The target is a thioredoxin family protein from the Terrabacteria group.

Target sequence: MDVLLLTQNDCGFCTQAKELLARLSGEYGFSVSTLDLNSTGGQALAMCGGVLFPPGIFLDGEPFSYGRPSERKLRREIERRLRSVQGDAHAIP

Starting antibody Fv, numbered sequentially along each chain: VH: EVKLEESGGGLVQPGGSMKLSCVASGFTSSIYFVNWVRQSPEKGLEWVAEILIMAYEVVTYYAESVKGRFTISSDKSKRSVYLQMNNLRAEDTGIYFCSLHVPPFDYWGQGTLVTVSS VL: QAVVTQESALTTSPGETVTLTCRSSTGAVTTANEPNWVQEKPDHLFTGLIGGTSDRAPGVPARFSGSLIGDKAALTITGAQTDDEAIYFCALRYNGSLVFGGGTKLTVL

Folding the sequences together gives this model.
Amino acid sequence: MDVLLLTQNDCGFCTQAKELLARLSGEYGFSVSTLDLNSTGGQALAMCGGVLFPPGIFLDGEPFSYGRPSERKLRREIERRLRSVQGDAHAIP
Amino acid sequence: EVKLEESGGGLVQPGGSMKLSCVASGFTSSIYFVNWVRQSPEKGLEWVAEILIMAYEVVTYYAESVKGRFTISSDKSKRSVYLQMNNLRAEDTGIYFCSLHVPPFDYWGQGTLVTVSS
Amino acid sequence: QAVVTQESALTTSPGETVTLTCRSSTGAVTTANEPNWVQEKPDHLFTGLIGGTSDRAPGVPARFSGSLIGDKAALTITGAQTDDEAIYFCALRYNGSLVFGGGTKLTVL
Repeated sequence: MDVLLLTQNDCGFCTQAKELLARLSGEYGFSVSTLDLNSTGGQALAMCGGVLFPPGIFLDGEPFSYGRPSERKLRREIERRLRSVQGDAHAIP
Repeated sequence: EVKLEESGGGLVQPGGSMKLSCVASGFTSSIYFVNWVRQSPEKGLEWVAEILIMAYEVVTYYAESVKGRFTISSDKSKRSVYLQMNNLRAEDTGIYFCSLHVPPFDYWGQGTLVTVSS
Repeated sequence: QAVVTQESALTTSPGETVTLTCRSSTGAVTTANEPNWVQEKPDHLFTGLIGGTSDRAPGVPARFSGSLIGDKAALTITGAQTDDEAIYFCALRYNGSLVFGGGTKLTVL
């Protein structure tokens, strides 16, 4: 599993997201890439991923969220993706 | 360990065509960039083209000197990137490197020599 | 079109600190330019050292650091070693393009 963070300077939510992803990376063992939102590649990714304001968070290359980060939503989605790799018993009705 | 290998270089006449390949391995990122960069005695390092690889689409960029003549493409399943070079000119002569950018890090291949000469 | 300018050559000694600079013709270098530093050794062996202004690539010695100093990107080698003798290129990203400097030949005597 890989995570990409679109970030910029002077952005409080970006700082929060960076700190949150660092903690979660240590807990779940995923990699985190960072890309400046104002870079050419960052703008292209924001446009294709529908990121309207920083930060943008991408999980396994897929857009997940933008703006204020949510630890609860992030943990839920990370755990869901990791269970999908290992077979999720809770997915059987 | 990230590894890159270019291939497909050689001798070609002006006006000819050539396709370069780059195979990249040893990384797990789903979003990444690949650049073709060429080196010559006259111009040093010169960027040629970039492909940004995303989940469902790619975005490509070209140096003005090659636009309309060169095409960068990818095969994600093979972790491969290609540079189709058409209507080659003497000034396209150089060592062509692929460079993998997994933000924020760059990795380079060993290069493949392209010589455009009569 | 943008021009990226580097010192053509610098000389240092083992144990010394040396700083290489990277200037943009368009104005101050910022993180949006994603400054990158690449080392070239014979024969045409390129190693990415620093990306995203200051992020050291895995396996790159801690003596290499990247920063913004004034209007320029900078690569600092703290405690140069003889094996650091090489050509160092910086690259800056601009709206859909990437521009390399002319390279700095570092001699370590």

All structures and binding changes here are computational predictions, not laboratory measurements.

## Round 1

Entry: heavy-chain Y56K and V59W. Predicted verdict: neutral for binding. Tyr56 in CDR-H2 packs against and hydrogen-bonds to target Glu62, whereas lysine makes no lasting contact despite its complementary charge. Val59 only grazes target Cys48, while the larger tryptophan covers target Ala44, Met47 and Cys48. Loss and gain may cancel. The parent sequence stays.

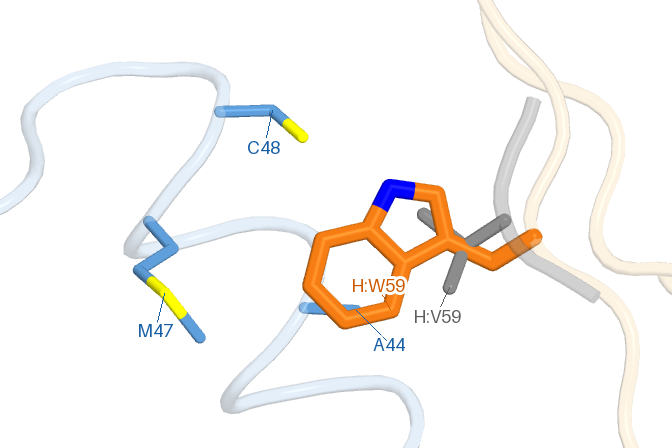
Heavy-chain V59W beside target Ala44, Met47 and Cys48, with the old side chain gray, the new one orange and target residues blue. The close-ups each come from a single predicted structure, whose polar contacts are dashed; the discussion ignores those that don't recur across predictions.

## Round 2

Flag on heavy-chain S29L and light-chain T31S: predicted affinity loss. Leu29 rests against target Asp2, which serine only brushed, placing a nonpolar group beside a charge. Light-chain Ser31 trades threonine's hydrogen bond to target Asp36 for one to target Asn9. Either could be the cost, although heavy-chain Ser30 gains a bond to the backbone of target Asp60. Neither mutation is kept.

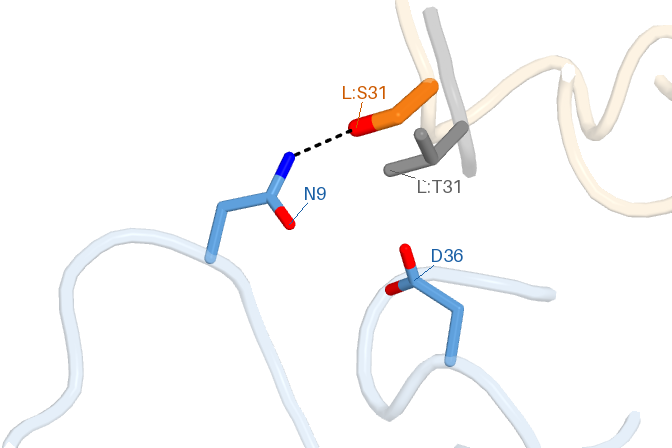
Light-chain T31S with target Asn9 and Asp36.

## Round 3

The heavy-chain S30Q and M54S variant is predicted to bind far worse than the parent sequence. It cannot be placed reliably on the target. In the parent, Ser30 hydrogen-bonds to target Asp2 and sits against target Asp60, while Met54 lies on target Leu45 and Cys48. Glutamine may crowd the first site, and serine is probably too short and polar for the second. Both are dropped.

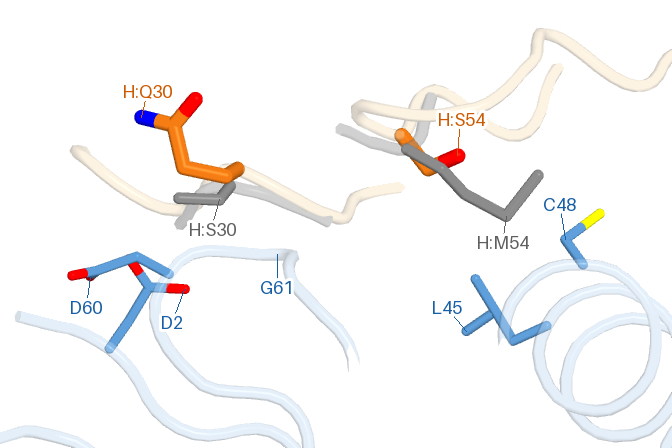
Heavy-chain S30Q and M54S with target Asp2, Leu45, Cys48, Asp60 and Gly61.

## Round 4

Entry: heavy-chain Y56I and light-chain G96I. Predicted verdict: destabilizing for binding. Ile56 loses tyrosine's contacts with target Glu62. In CDR-L3, the backbone hydrogen bond from Gly96 to target Thr40 dwindles to a light touch, perhaps because a branched residue distorts the turn. The parent sequence stands.

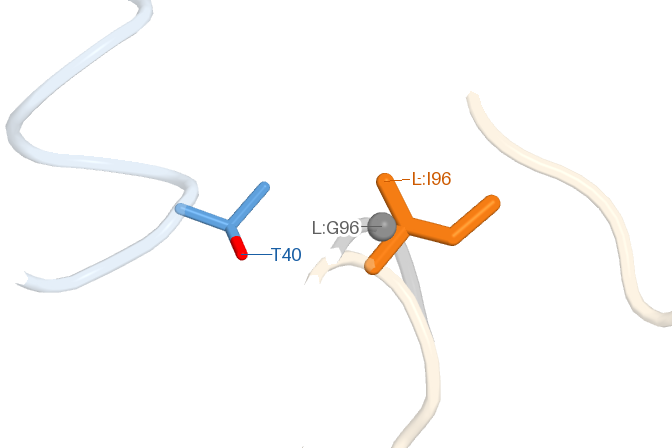
Light-chain G96I beside target Thr40.

## Round 5

Flag on heavy-chain I31R and V59L: large predicted affinity loss. No dependable binding arrangement emerges. Ile31 in CDR-H1 normally nestles among target Leu4, Leu45, Phe58 and Gly61, a nonpolar patch unlikely to welcome a charge. Val59 has little contact to lose, making arginine the likelier cause. Neither is retained.

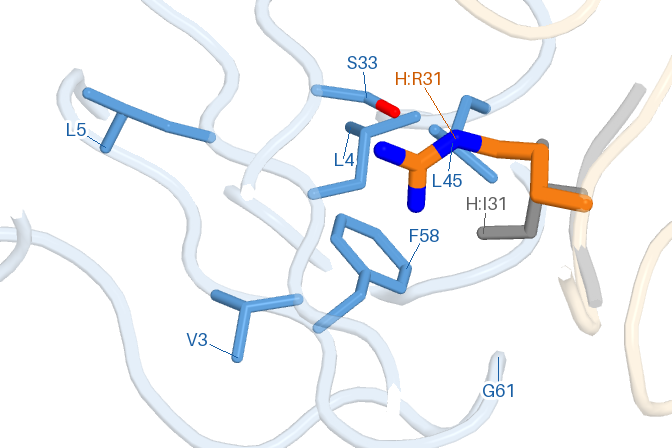
Heavy-chain I31R, laid onto the earlier design's pose, with target Val3, Leu4, Leu5, Ser33, Leu45, Phe58 and Gly61.

## Round 6

Against the parent sequence, heavy-chain S29E with V34M is predicted to bind better. Ser29 only skims target Asp2 and Ser33, but the longer glutamate reaches target Ser31 and hydrogen-bonds to it. Position 34 has no stable target contact as valine or methionine, so any contribution is probably indirect. Both mutations enter the parent sequence.

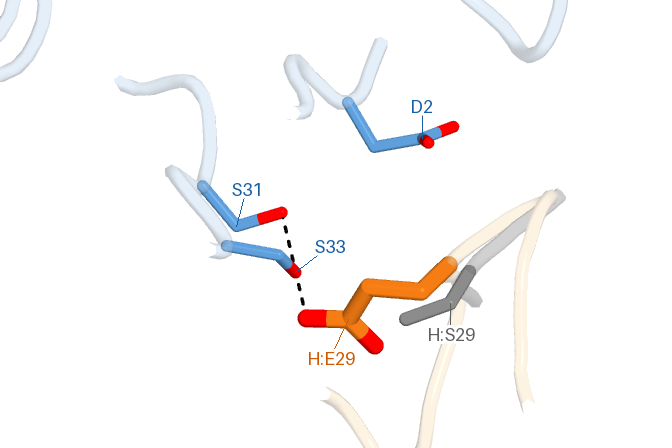
Heavy-chain S29E with target Asp2, Ser31 and Ser33.

## Round 7

Entry: light-chain A32Y and Y94F. Predicted verdict: destabilizing for binding. Tyr32 extends alanine's contact with target Asn38, adding a hydrogen bond there and packing against target Asp36. Light-chain Glu34 also gains a bond to target Ser39. However, Phe94 lacks the backbone bond Tyr94 made to target Thr40.

Hydrogen bonds also disappear from heavy-chain Glu29 to target Ser31, heavy-chain Pro103 to target Thr34, and light-chain Thr31 to target Asp36. Such scattered losses suggest that the antibody shifts. The pair is discarded.

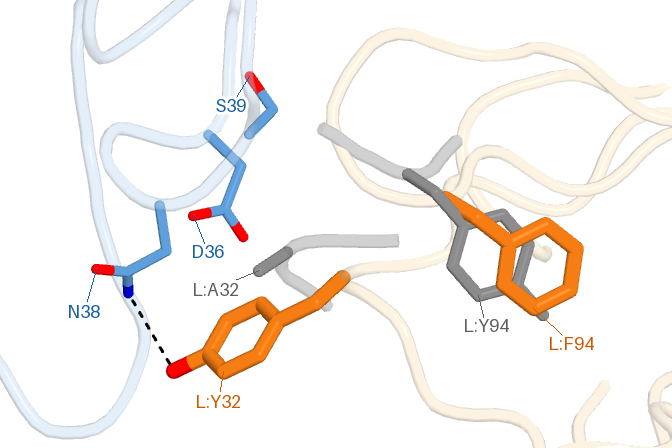
Light-chain A32Y and Y94F with target Asp36, Asn38 and Ser39.

## Round 8

Flag on heavy-chain I31L and light-chain G96L: large predicted affinity loss. The modelled complex is too uncertain to read. Leucine keeps isoleucine's nonpolar character, but its different branching may fit poorly around target Leu4 and Leu45. Leu96 may also disturb the turn that bonds to target Thr40. The parent sequence is unchanged.

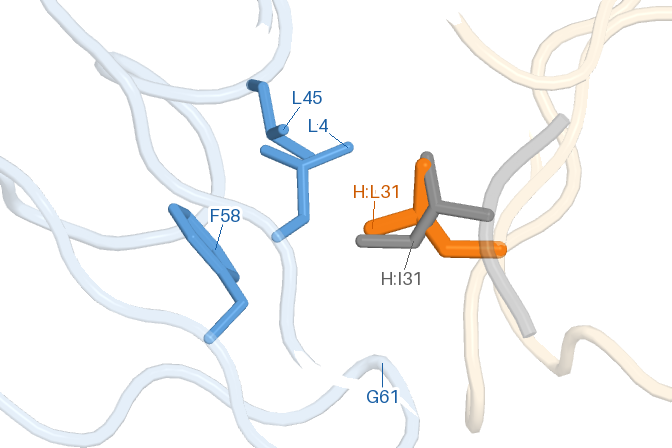
Heavy-chain I31L among target Leu4, Leu45, Phe58 and Gly61.

## Round 9

The variant with heavy-chain I31V and light-chain E34D is predicted to bind far worse than the parent sequence. It has no trustworthy placement. Each mutation removes one carbon, so valine may underfill the target's nonpolar patch, and aspartate may fall short of target Ser39, which Glu34 rests against. Neither goes forward.

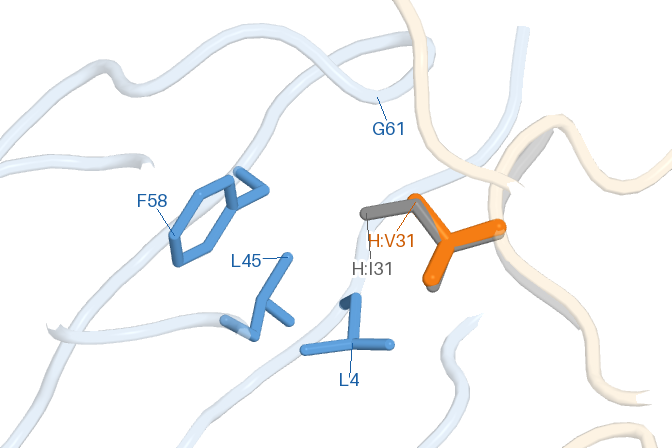
Heavy-chain I31V with target Leu4, Leu45, Phe58 and Gly61.

## Round 10

Entry: heavy-chain I31F and light-chain Y94N. Predicted verdict: destabilizing for binding. Phe31 keeps target Leu4 and Leu45 but leaves Phe58 and Gly61 for Leu35. Heavy-chain Phe33 loses its own contact with that leucine, suggesting the rings compete. Asn94 only brushes target Thr40, without the earlier backbone bond. Heavy-chain Glu29 picks up contact with target Asp2, but the parent sequence stays.

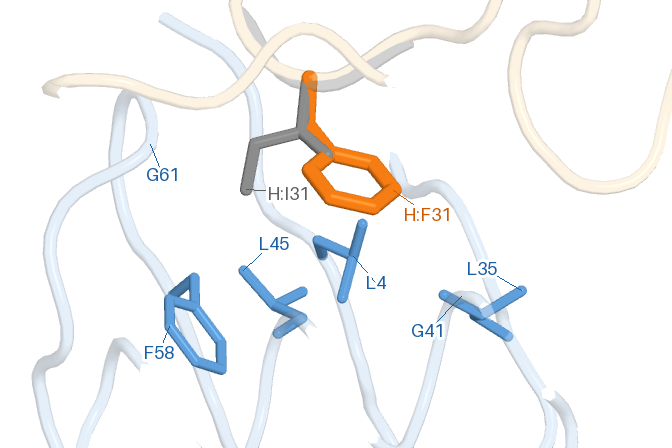
Heavy-chain I31F with target Leu4, Leu35, Gly41, Leu45, Phe58 and Gly61.

## Round 11

Flag on heavy-chain L52N and P103Y: large predicted affinity loss. The variant finds no convincing bound position. Pro103 in CDR-H3 ordinarily lies against target Leu35 and bonds backbone to backbone with target Thr34. Tyrosine could crowd this strand or loosen the loop. Asn52 also puts a polar group where leucine lightly meets target Gly41 and Ala44. Both are set aside.

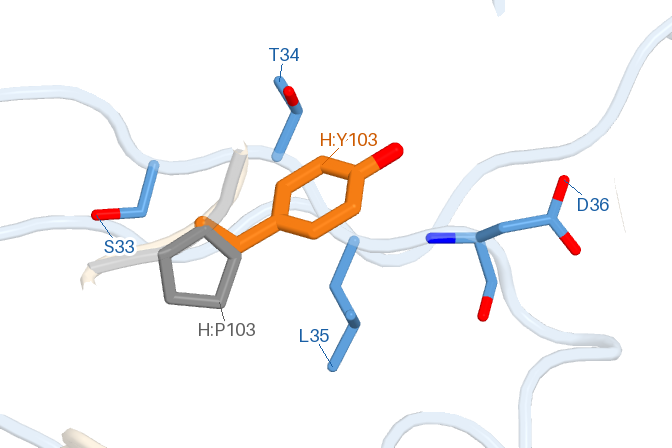
Heavy-chain P103Y, laid onto the earlier design's pose, with target Ser33, Thr34, Leu35 and Asp36.

## Round 12

Compared with the parent sequence, heavy-chain E57S with H101R is predicted to bind far better. Ser57 makes less contact with target Cys48 than glutamate did, and neither histidine nor arginine at 101 steadily touches the target. The contacts do not explain the gain. Both mutations make the antibody more positive, which might suit the acidic residues on this face of the target. Both are carried forward.

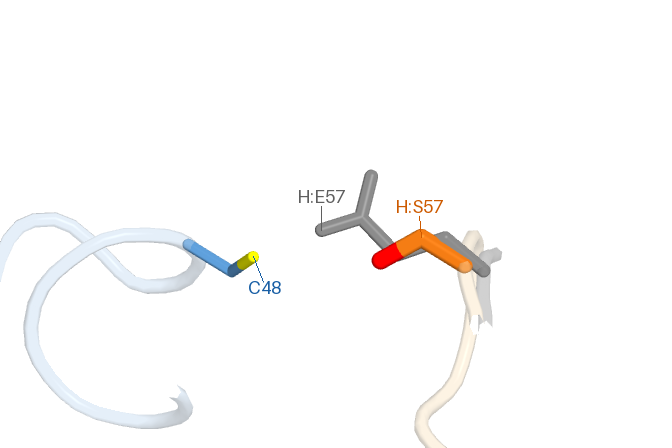
Heavy-chain E57S beside target Cys48.

## Round 13

Entry: heavy-chain I31M and Y56H. Predicted verdict: destabilizing for binding. Met31 contacts the same target residues as isoleucine, and His56 hydrogen-bonds to target Glu62, which Tyr56 only grazes in the current parent. The loss is not evident from these contacts, though flexible methionine may fit less snugly. Neither is adopted.

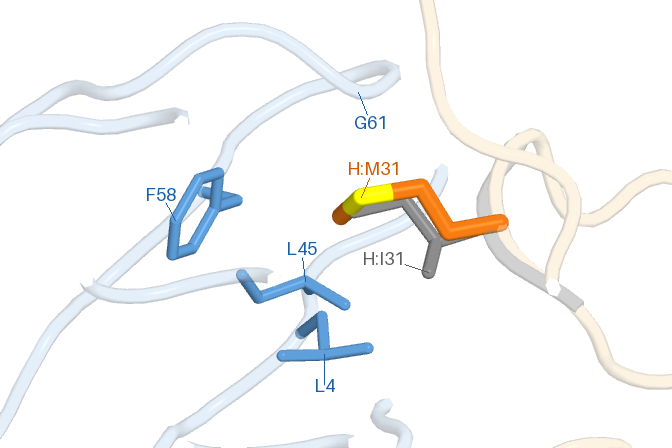
Heavy-chain I31M among target Leu4, Leu45, Phe58 and Gly61.

## Round 14

Flag on heavy-chain S30W and light-chain G96S: large predicted affinity loss. Trp30 lies against target Asp60 and Gly61 but gives up serine's hydrogen bonds to target Asp2, where heavy-chain Glu29 now packs. Ser96 preserves the backbone bond to target Thr40, and light-chain Asn95 adds one. That points toward position 30 as the cause, without isolating it. The parent sequence remains.

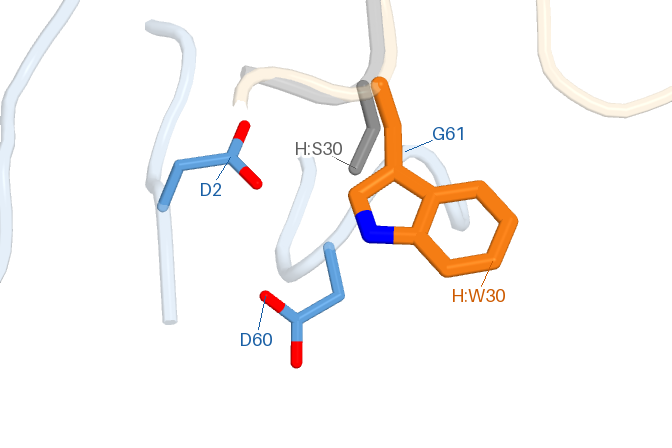
Heavy-chain S30W with target Asp2, Asp60 and Gly61.

## Round 15

The variant with heavy-chain A55V and light-chain R93H is predicted to bind better than the parent sequence. Valine settles against target Gly61, which alanine scarcely reached; glycine's lack of a side chain plausibly leaves room for the extra methyl groups. His93 gives up arginine's contact with target Thr40, so that contact appears dispensable. Both mutations are kept.

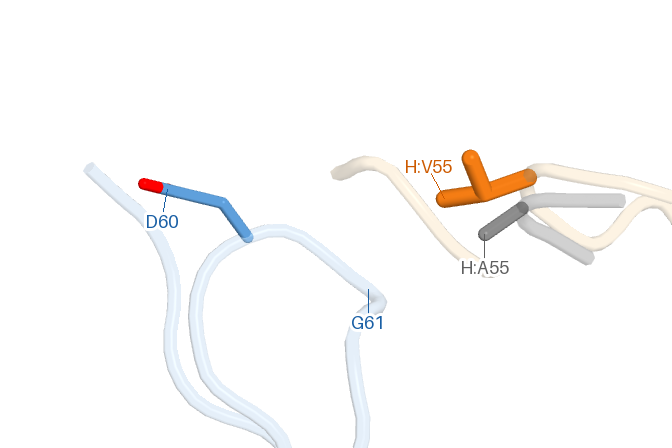
Heavy-chain A55V beside target Asp60 and Gly61.

## Final design

The best design carries heavy-chain S29E, V34M, A55V, E57S and H101R, plus light-chain R93H. It has a confidently modelled interface and is predicted to bind far better than the start.

Final sequence: VH: EVKLEESGGGLVQPGGSMKLSCVASGFTESIYFMNWVRQSPEKGLEWVAEILIMVYSVVTYYAESVKGRFTISSDKSKRSVYLQMNNLRAEDTGIYFCSLRVPPFDYWGQGTLVTVSS VL: QAVVTQESALTTSPGETVTLTCRSSTGAVTTANEPNWVQEKPDHLFTGLIGGTSDRAPGVPARFSGSLIGDKAALTITGAQTDDEAIYFCALHYNGSLVFGGGTKLTVL

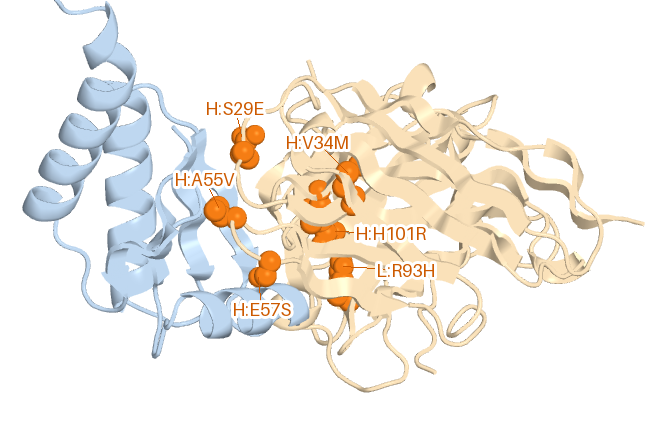
The final complex, with the target pale blue, the antibody pale orange and side chains that differ from the start as orange spheres.

## What the target wants

Because every mutation came paired, preferences at single positions are inferences. The predictions favor a closely fitted nonpolar center, with heavy-chain Ile31 against target Leu4, Leu45, Phe58 and Gly61. Every variant replacing it fares worse, even with similar side chains. Around it, heavy-chain Phe33 and Pro103 cover target Leu35, Leu52 meets target Gly41, Met54 covers target Leu45 and Cys48, and Val55 rests on target Gly61.

At the rim, the predictions favor polar groups of suitable reach: heavy-chain Ser30 for target Asp2 and Asp60, heavy-chain Glu29 for target Ser31, and light-chain Thr31 for target Asp36. Heavy-chain Tyr56 bonds to target Glu62, though its loss is tolerated alongside V59W. Backbone bonds join heavy-chain Pro103 to target Ser33 and Thr34, and light-chain Gly96 to target Thr40. Heavy-chain Ser57 and Arg101 are favored together for reasons that remain unclear.

The predictions argue against charge or altered shape at heavy-chain 31, bulk at heavy-chain 30 and 103 or light-chain 96, and replacing light-chain Tyr94. A new local contact is not enough to predict tighter binding, especially when established hydrogen bonds are lost elsewhere.